Engineer: The target is an HPr domain-containing protein from Anaerovibrio: MQELNLKVLNKPGLHARPAKELVKFNKGIESDVVIKFNGKSANIKSMMAVMALGAKQDAEVTVTIEGPDEADVAKAVTEMFANGFGFPDEL

The starting binder is a nanobody, numbered sequentially along its chain: QLQLVESGGGLVQAGGSMRLSCAASGSITDAVMGWHRQAPGKQRELVAAIYDGVTDYDDSVKGRFTISRDNTKNTVYLQMNSLKVEDTAVYYCARSDGIYDVKYDYWGQGTQVTVSS

Analyst: All structures and binding outcomes here are computational predictions, and none has been measured.

Engineer: The binder's Asp56, in CDR2, lies against the target's Ser46 and Met48, hydrogen bonding to the serine and the methionine's backbone. With tyrosine in place of Asp56, should we expect improvement?

Analyst: No, expect a steep decline. The model cannot place this design reliably. A bulky ring probably cannot reproduce the short carboxylate's hydrogen bonds.

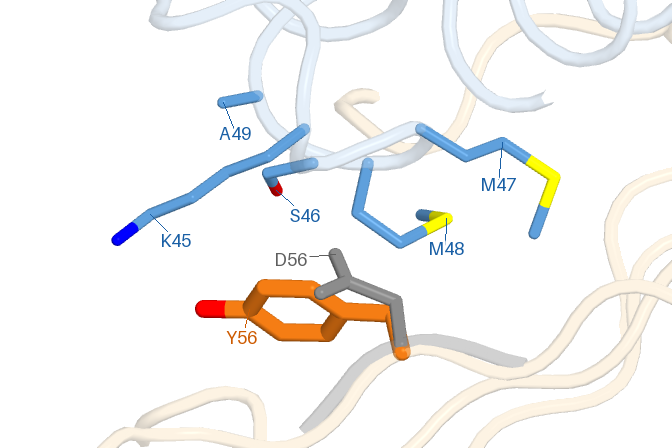
Tyrosine (orange) in place of Asp56 (gray), overlaid on the earlier pose, with target residues Lys45 to Ala49 in blue. Each close-up shows one of several predicted models, with close polar atoms joined by dashes; some don't hold up in repeat predictions, and the text doesn't count them.

Engineer: Val102, in CDR3, rests on the target's Met51. Does methionine in place of Val102 make a stronger or weaker binder than the baseline?

Analyst: Neither; predicted binding is about equal, so valine stays. Methionine also reaches the target's Met48, but that contact brings no evident gain.

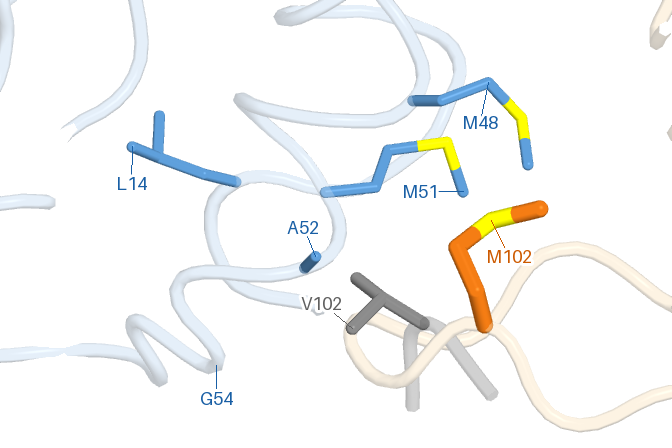
Methionine in place of Val102, near the target's Met48, Met51 and Ala52.

Engineer: Back at the hydrogen bonds to the target's Ser46 and Met48, could you assess whether glutamate in place of Asp56 makes a better or worse binder?

Analyst: A much worse one is predicted, with no dependable pose. The charge is unchanged, which suggests that side-chain length matters here.

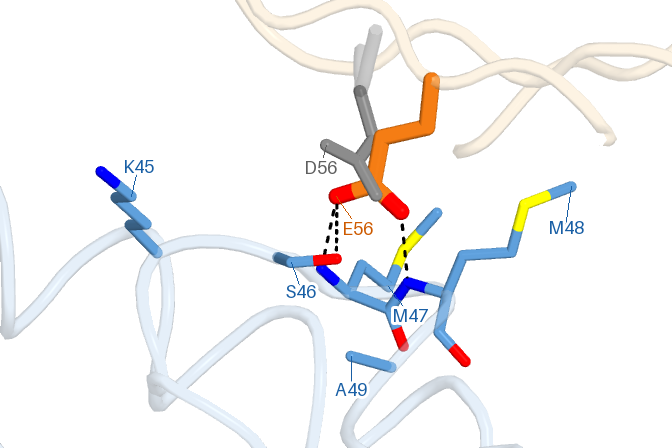
Glutamate in place of Asp56, with the target's Ser46, Met47 and Met48.

Engineer: Val54, in CDR2, touches the target's Lys20, Val23 and Met47. If we introduce tyrosine in place of Val54, should the binder improve?

Analyst: No, expect a decline. The binding geometry becomes uncertain, perhaps because the ring is too large for the space valine fills.

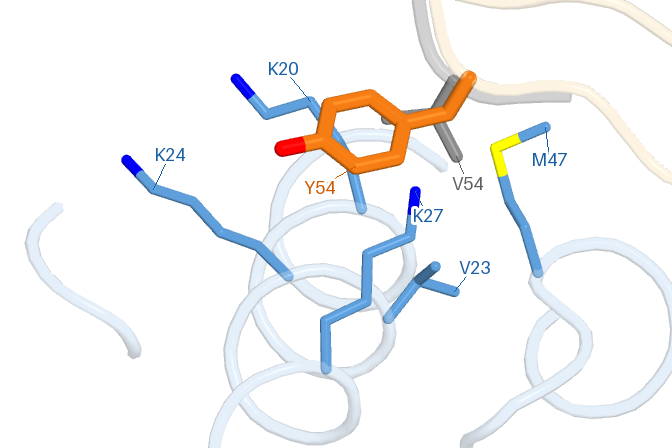
Tyrosine in place of Val54, with the target's Lys20, Val23 and Met47.

Engineer: The binder's Ile50 grazes the target's Met47, Asp56 bonds to its Ser46 and Met48, and Gly98 brushes its His15, Ala16 and Met51. Is a design with phenylalanine in place of Ile50, leucine in place of Asp56 and glutamine in place of Gly98 stronger or weaker?

Analyst: Far weaker, by prediction, and without a trustworthy pose. Losing aspartate's hydrogen bonds is a plausible cause, but this design cannot separate the changes.

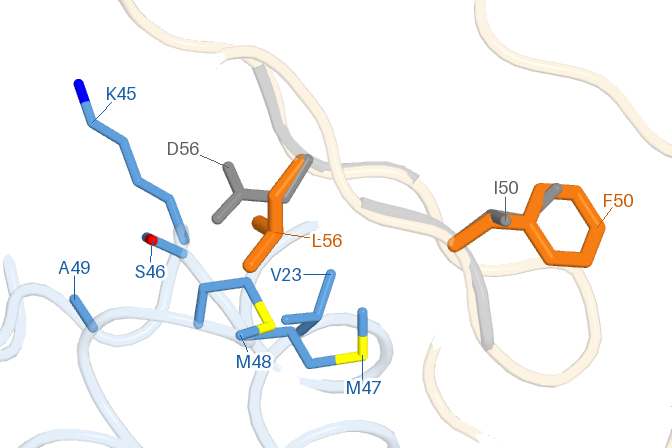
Leucine in place of Asp56 and phenylalanine in place of Ile50, overlaid on the earlier pose near the target's Ser46, Met47 and Met48.

Engineer: Ala49, in CDR2, meets the target's Met48. Would you judge the binder better or worse with valine in place of Ala49?

Analyst: Better in the model, and this becomes the baseline. Valine touches both Met47 and Met48 on the target, probably covering that hydrophobic patch more fully. The target's Lys24 also gains a salt bridge with the binder's Asp52 and contact with its Val54.

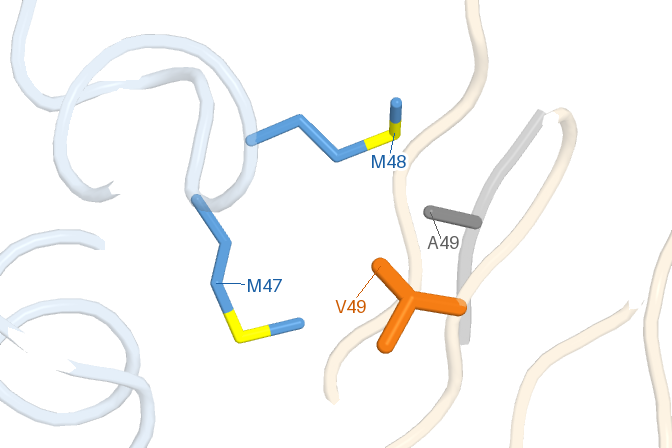
Valine in place of Ala49, beside the target's Met47 and Met48.

Engineer: The binder's Asp52 now pairs with the target's Lys20 and Lys24. Val54 touches those lysines, Val23 and Met47, while Val102 skims the target's Met51. Should we expect improvement from tyrosine in place of Asp52, methionine in place of Val54 and alanine in place of Val102?

Analyst: No, expect a large decline. No convincing pose emerges. Tyrosine cannot keep the salt bridges, which may contribute, though any of the changes could be responsible.

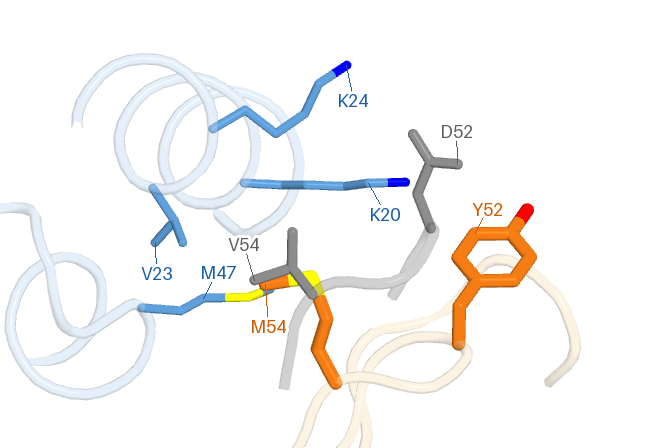
Methionine in place of Val54 and tyrosine in place of Asp52, with the target's Lys20, Val23, Lys24 and Met47.

Engineer: Tyr51, in CDR2, lies across the target's Ala16, Arg17, Lys20 and Met47. Which describes the binder with arginine in place of Tyr51, stronger or weaker?

Analyst: Much weaker is the prediction, and its placement is unclear. The change removes a broad ring and brings positive charge toward the target's Arg17 and Lys20, both likely costs.

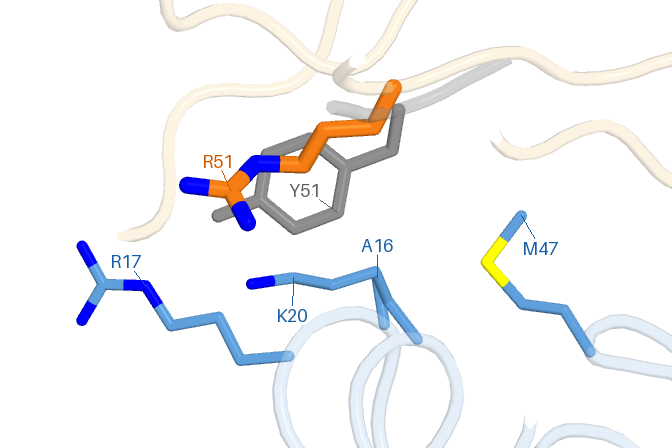
Arginine in place of Tyr51, overlaid on the earlier pose with the target's Ala16, Arg17, Lys20 and Met47.

Engineer: Gly98, in CDR3, just reaches the target's His15. Does glutamate in place of Gly98 make the binder better or worse?

Analyst: Neither; computed binding stays comparable, and glycine remains. Glutamate finds no lasting target contact, so this pose seems to leave room for it.

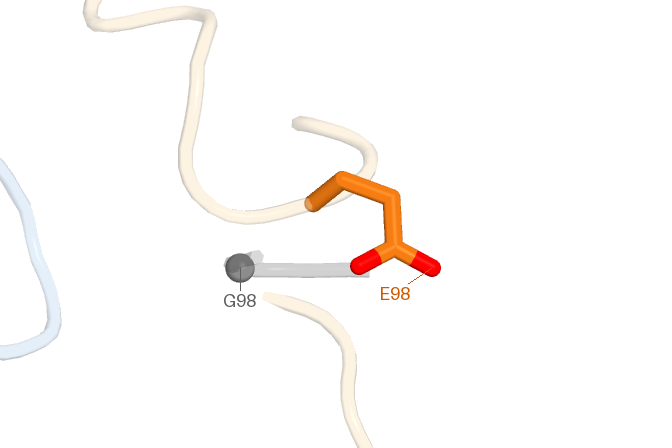
Glutamate in place of Gly98, with no target residue near enough to draw.

Engineer: Ala31, in CDR1, has no stable target contact. The binder's Val49 touches the target's Met47 and Met48, and Ile99, in CDR3, grazes the target's Pro12 and His15. Should tyrosine in place of Ala31, alanine in place of Val49 and glycine in place of Ile99 improve binding?

Analyst: Yes, a large improvement is expected, and all three changes enter the baseline. Tyr31 makes no steady contact, Ala49 keeps only the target's Met48, and Gly99 brushes the target's His15 and Met51.

The pose also shifts. The binder's Gly98 gains a backbone-to-backbone hydrogen bond with the target's Ala16, and the binder's Val32 trades that alanine for the target's Met48. The binder's Asp52 and Asp56 lose their bonds to the target's Lys24 and Met47 backbone, respectively, and its Lys62 nears the target's like-charged Lys45. Glycine's flexibility may let CDR3 settle better, but no single change can take the credit.

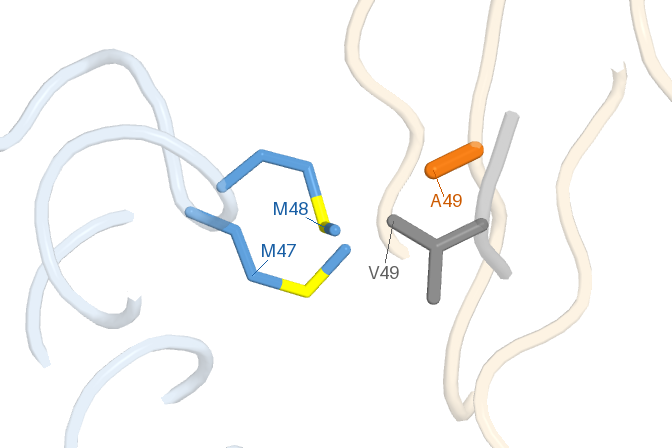
Alanine in place of Val49, beside the target's Met47 and Met48.

Engineer: Tyr104, in CDR3, only skims the target's Met48. Is the binder stronger or weaker with tryptophan in place of Tyr104?

Analyst: Stronger, as modelled, so the change is carried forward. Tryptophan settles against that methionine, probably because its larger ring system reaches further. The binder's Lys62 also no longer sits near the target's Lys45, which may help.

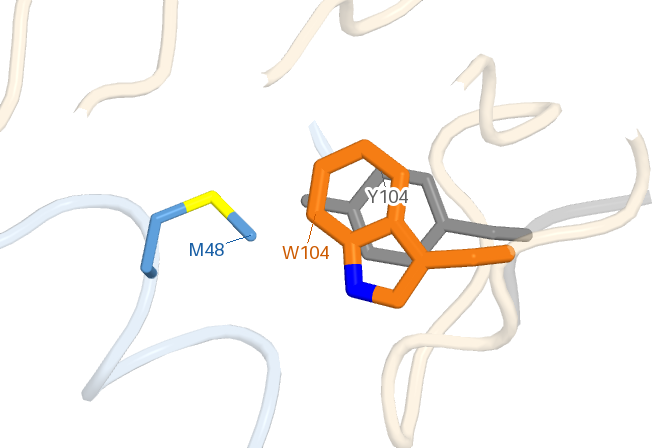
Tryptophan in place of Tyr104, beside the target's Met48.

Engineer: The binder's Asp56 still bonds to the target's Ser46 and Met48. Could you assess whether phenylalanine in place of Asp56 is better or worse?

Analyst: Far worse for predicted binding, with no reliable pose. As with tyrosine, aromatic bulk appears to be a poor substitute for those hydrogen bonds.

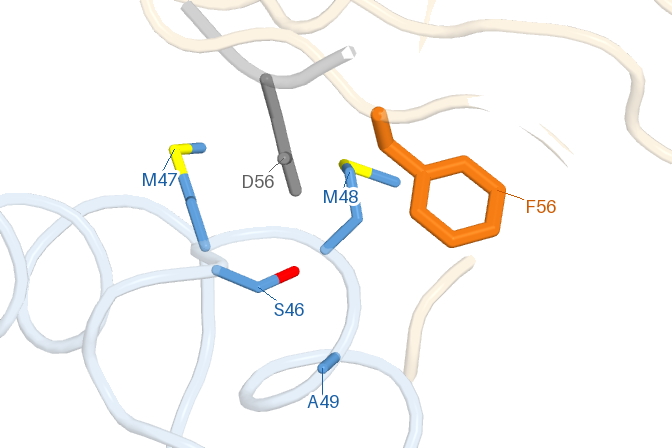
Phenylalanine in place of Asp56, with target residues Ser46 to Ala49.

Engineer: The binder's Gly98 has its backbone hydrogen bond to the target's Ala16. Should we expect a gain from leucine in place of Gly98?

Analyst: No, expect a sharp decline. Leucine touches that alanine, but the hydrogen bond disappears. Glutamate is tolerated in the earlier pose, which lacks this bond, so the shifted loop may leave less room for a side chain.

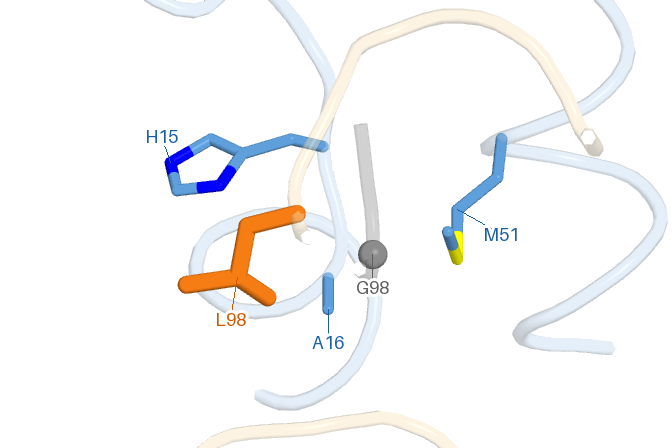
Leucine in place of Gly98, with the target's His15, Ala16 and Met51.

Engineer: Ile50, in CDR2, lightly touches the target's Met47. Does leucine in place of Ile50 give a stronger or weaker binder?

Analyst: Neither; it is predicted to bind about equally, and isoleucine stays. Leucine makes the same glancing contact, so this swap of similar side chains probably alters little.

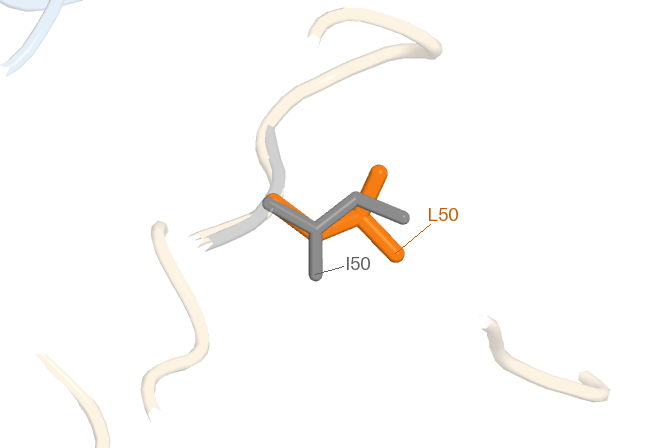
Leucine in place of Ile50, with no target residue near enough to draw.

Engineer: Is threonine in place of Asp56, the hydrogen-bond partner of the target's Ser46 and Met48, better or worse?

Analyst: Much worse, according to the prediction. Threonine still touches the methionine but makes neither hydrogen bond. Being small and polar is apparently not enough.

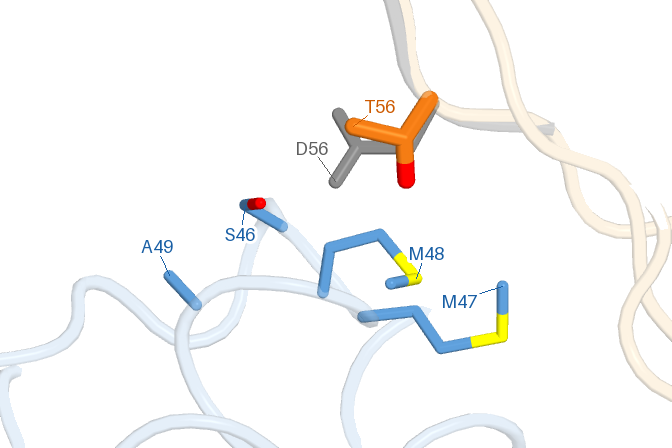
Threonine in place of Asp56, with target residues Ser46 to Ala49.

Engineer: At that same contact with the target's Ser46 and Met48, should leucine in place of Asp56, on its own, improve the binder?

Analyst: No, expect a large drop. The pose is unresolved. Leucine branches much like aspartate but has no side-chain oxygens, again pointing to the hydrogen bonds. It could account for the earlier combined design's decline, though that baseline differs.

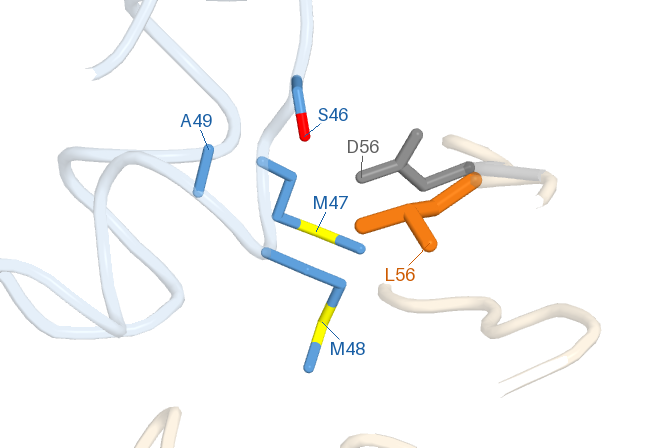
Leucine in place of Asp56, overlaid on the earlier pose with target residues Ser46 to Ala49.

Engineer: Which design is best overall?

Analyst: The one with tyrosine in place of Ala31, glycine in place of Ile99 and tryptophan in place of Tyr104. Its interface is confidently modelled, and its predicted binding is far better than the start's: QLQLVESGGGLVQAGGSMRLSCAASGSITDYVMGWHRQAPGKQRELVAAIYDGVTDYDDSVKGRFTISRDNTKNTVYLQMNSLKVEDTAVYYCARSDGGYDVKWDYWGQGTQVTVSS

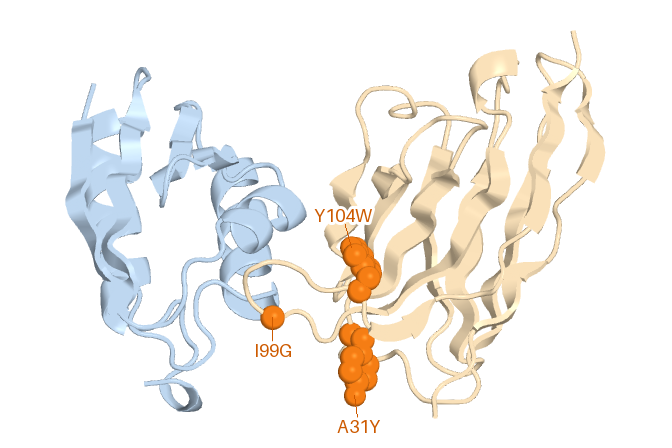
The final complex, with the target pale blue, the binder pale orange and side chains that differ from the start as orange spheres.

Engineer: What does this target want from a binder?

Analyst: The predictions favor hydrophobic cover for the target's Met48, supplied by the binder's Val32, Leu46, Ala49, Val102 and Trp104. Valine at binder position 49 helps in the earlier pose, though the best design has alanine.

In CDR2, they favor Asp56 for its hydrogen bonds to the target's Ser46 and Met48 backbone; every replacement tried fares far worse. Around the target's Lys20, they favor the binder's aromatic Tyr51, compact Val54 and probably acidic Asp52. In CDR3, they favor a close backbone approach, with Gly98 bonding to the target's Ala16 and Asp101 to its Met51, while the binder's Tyr100 covers the target's Gly54 to Lys56.

The changes to avoid are replacing the binder's Asp56, putting arginine at 51 or a large ring at 54, and adding bulk at 98 once its backbone bonds to the target.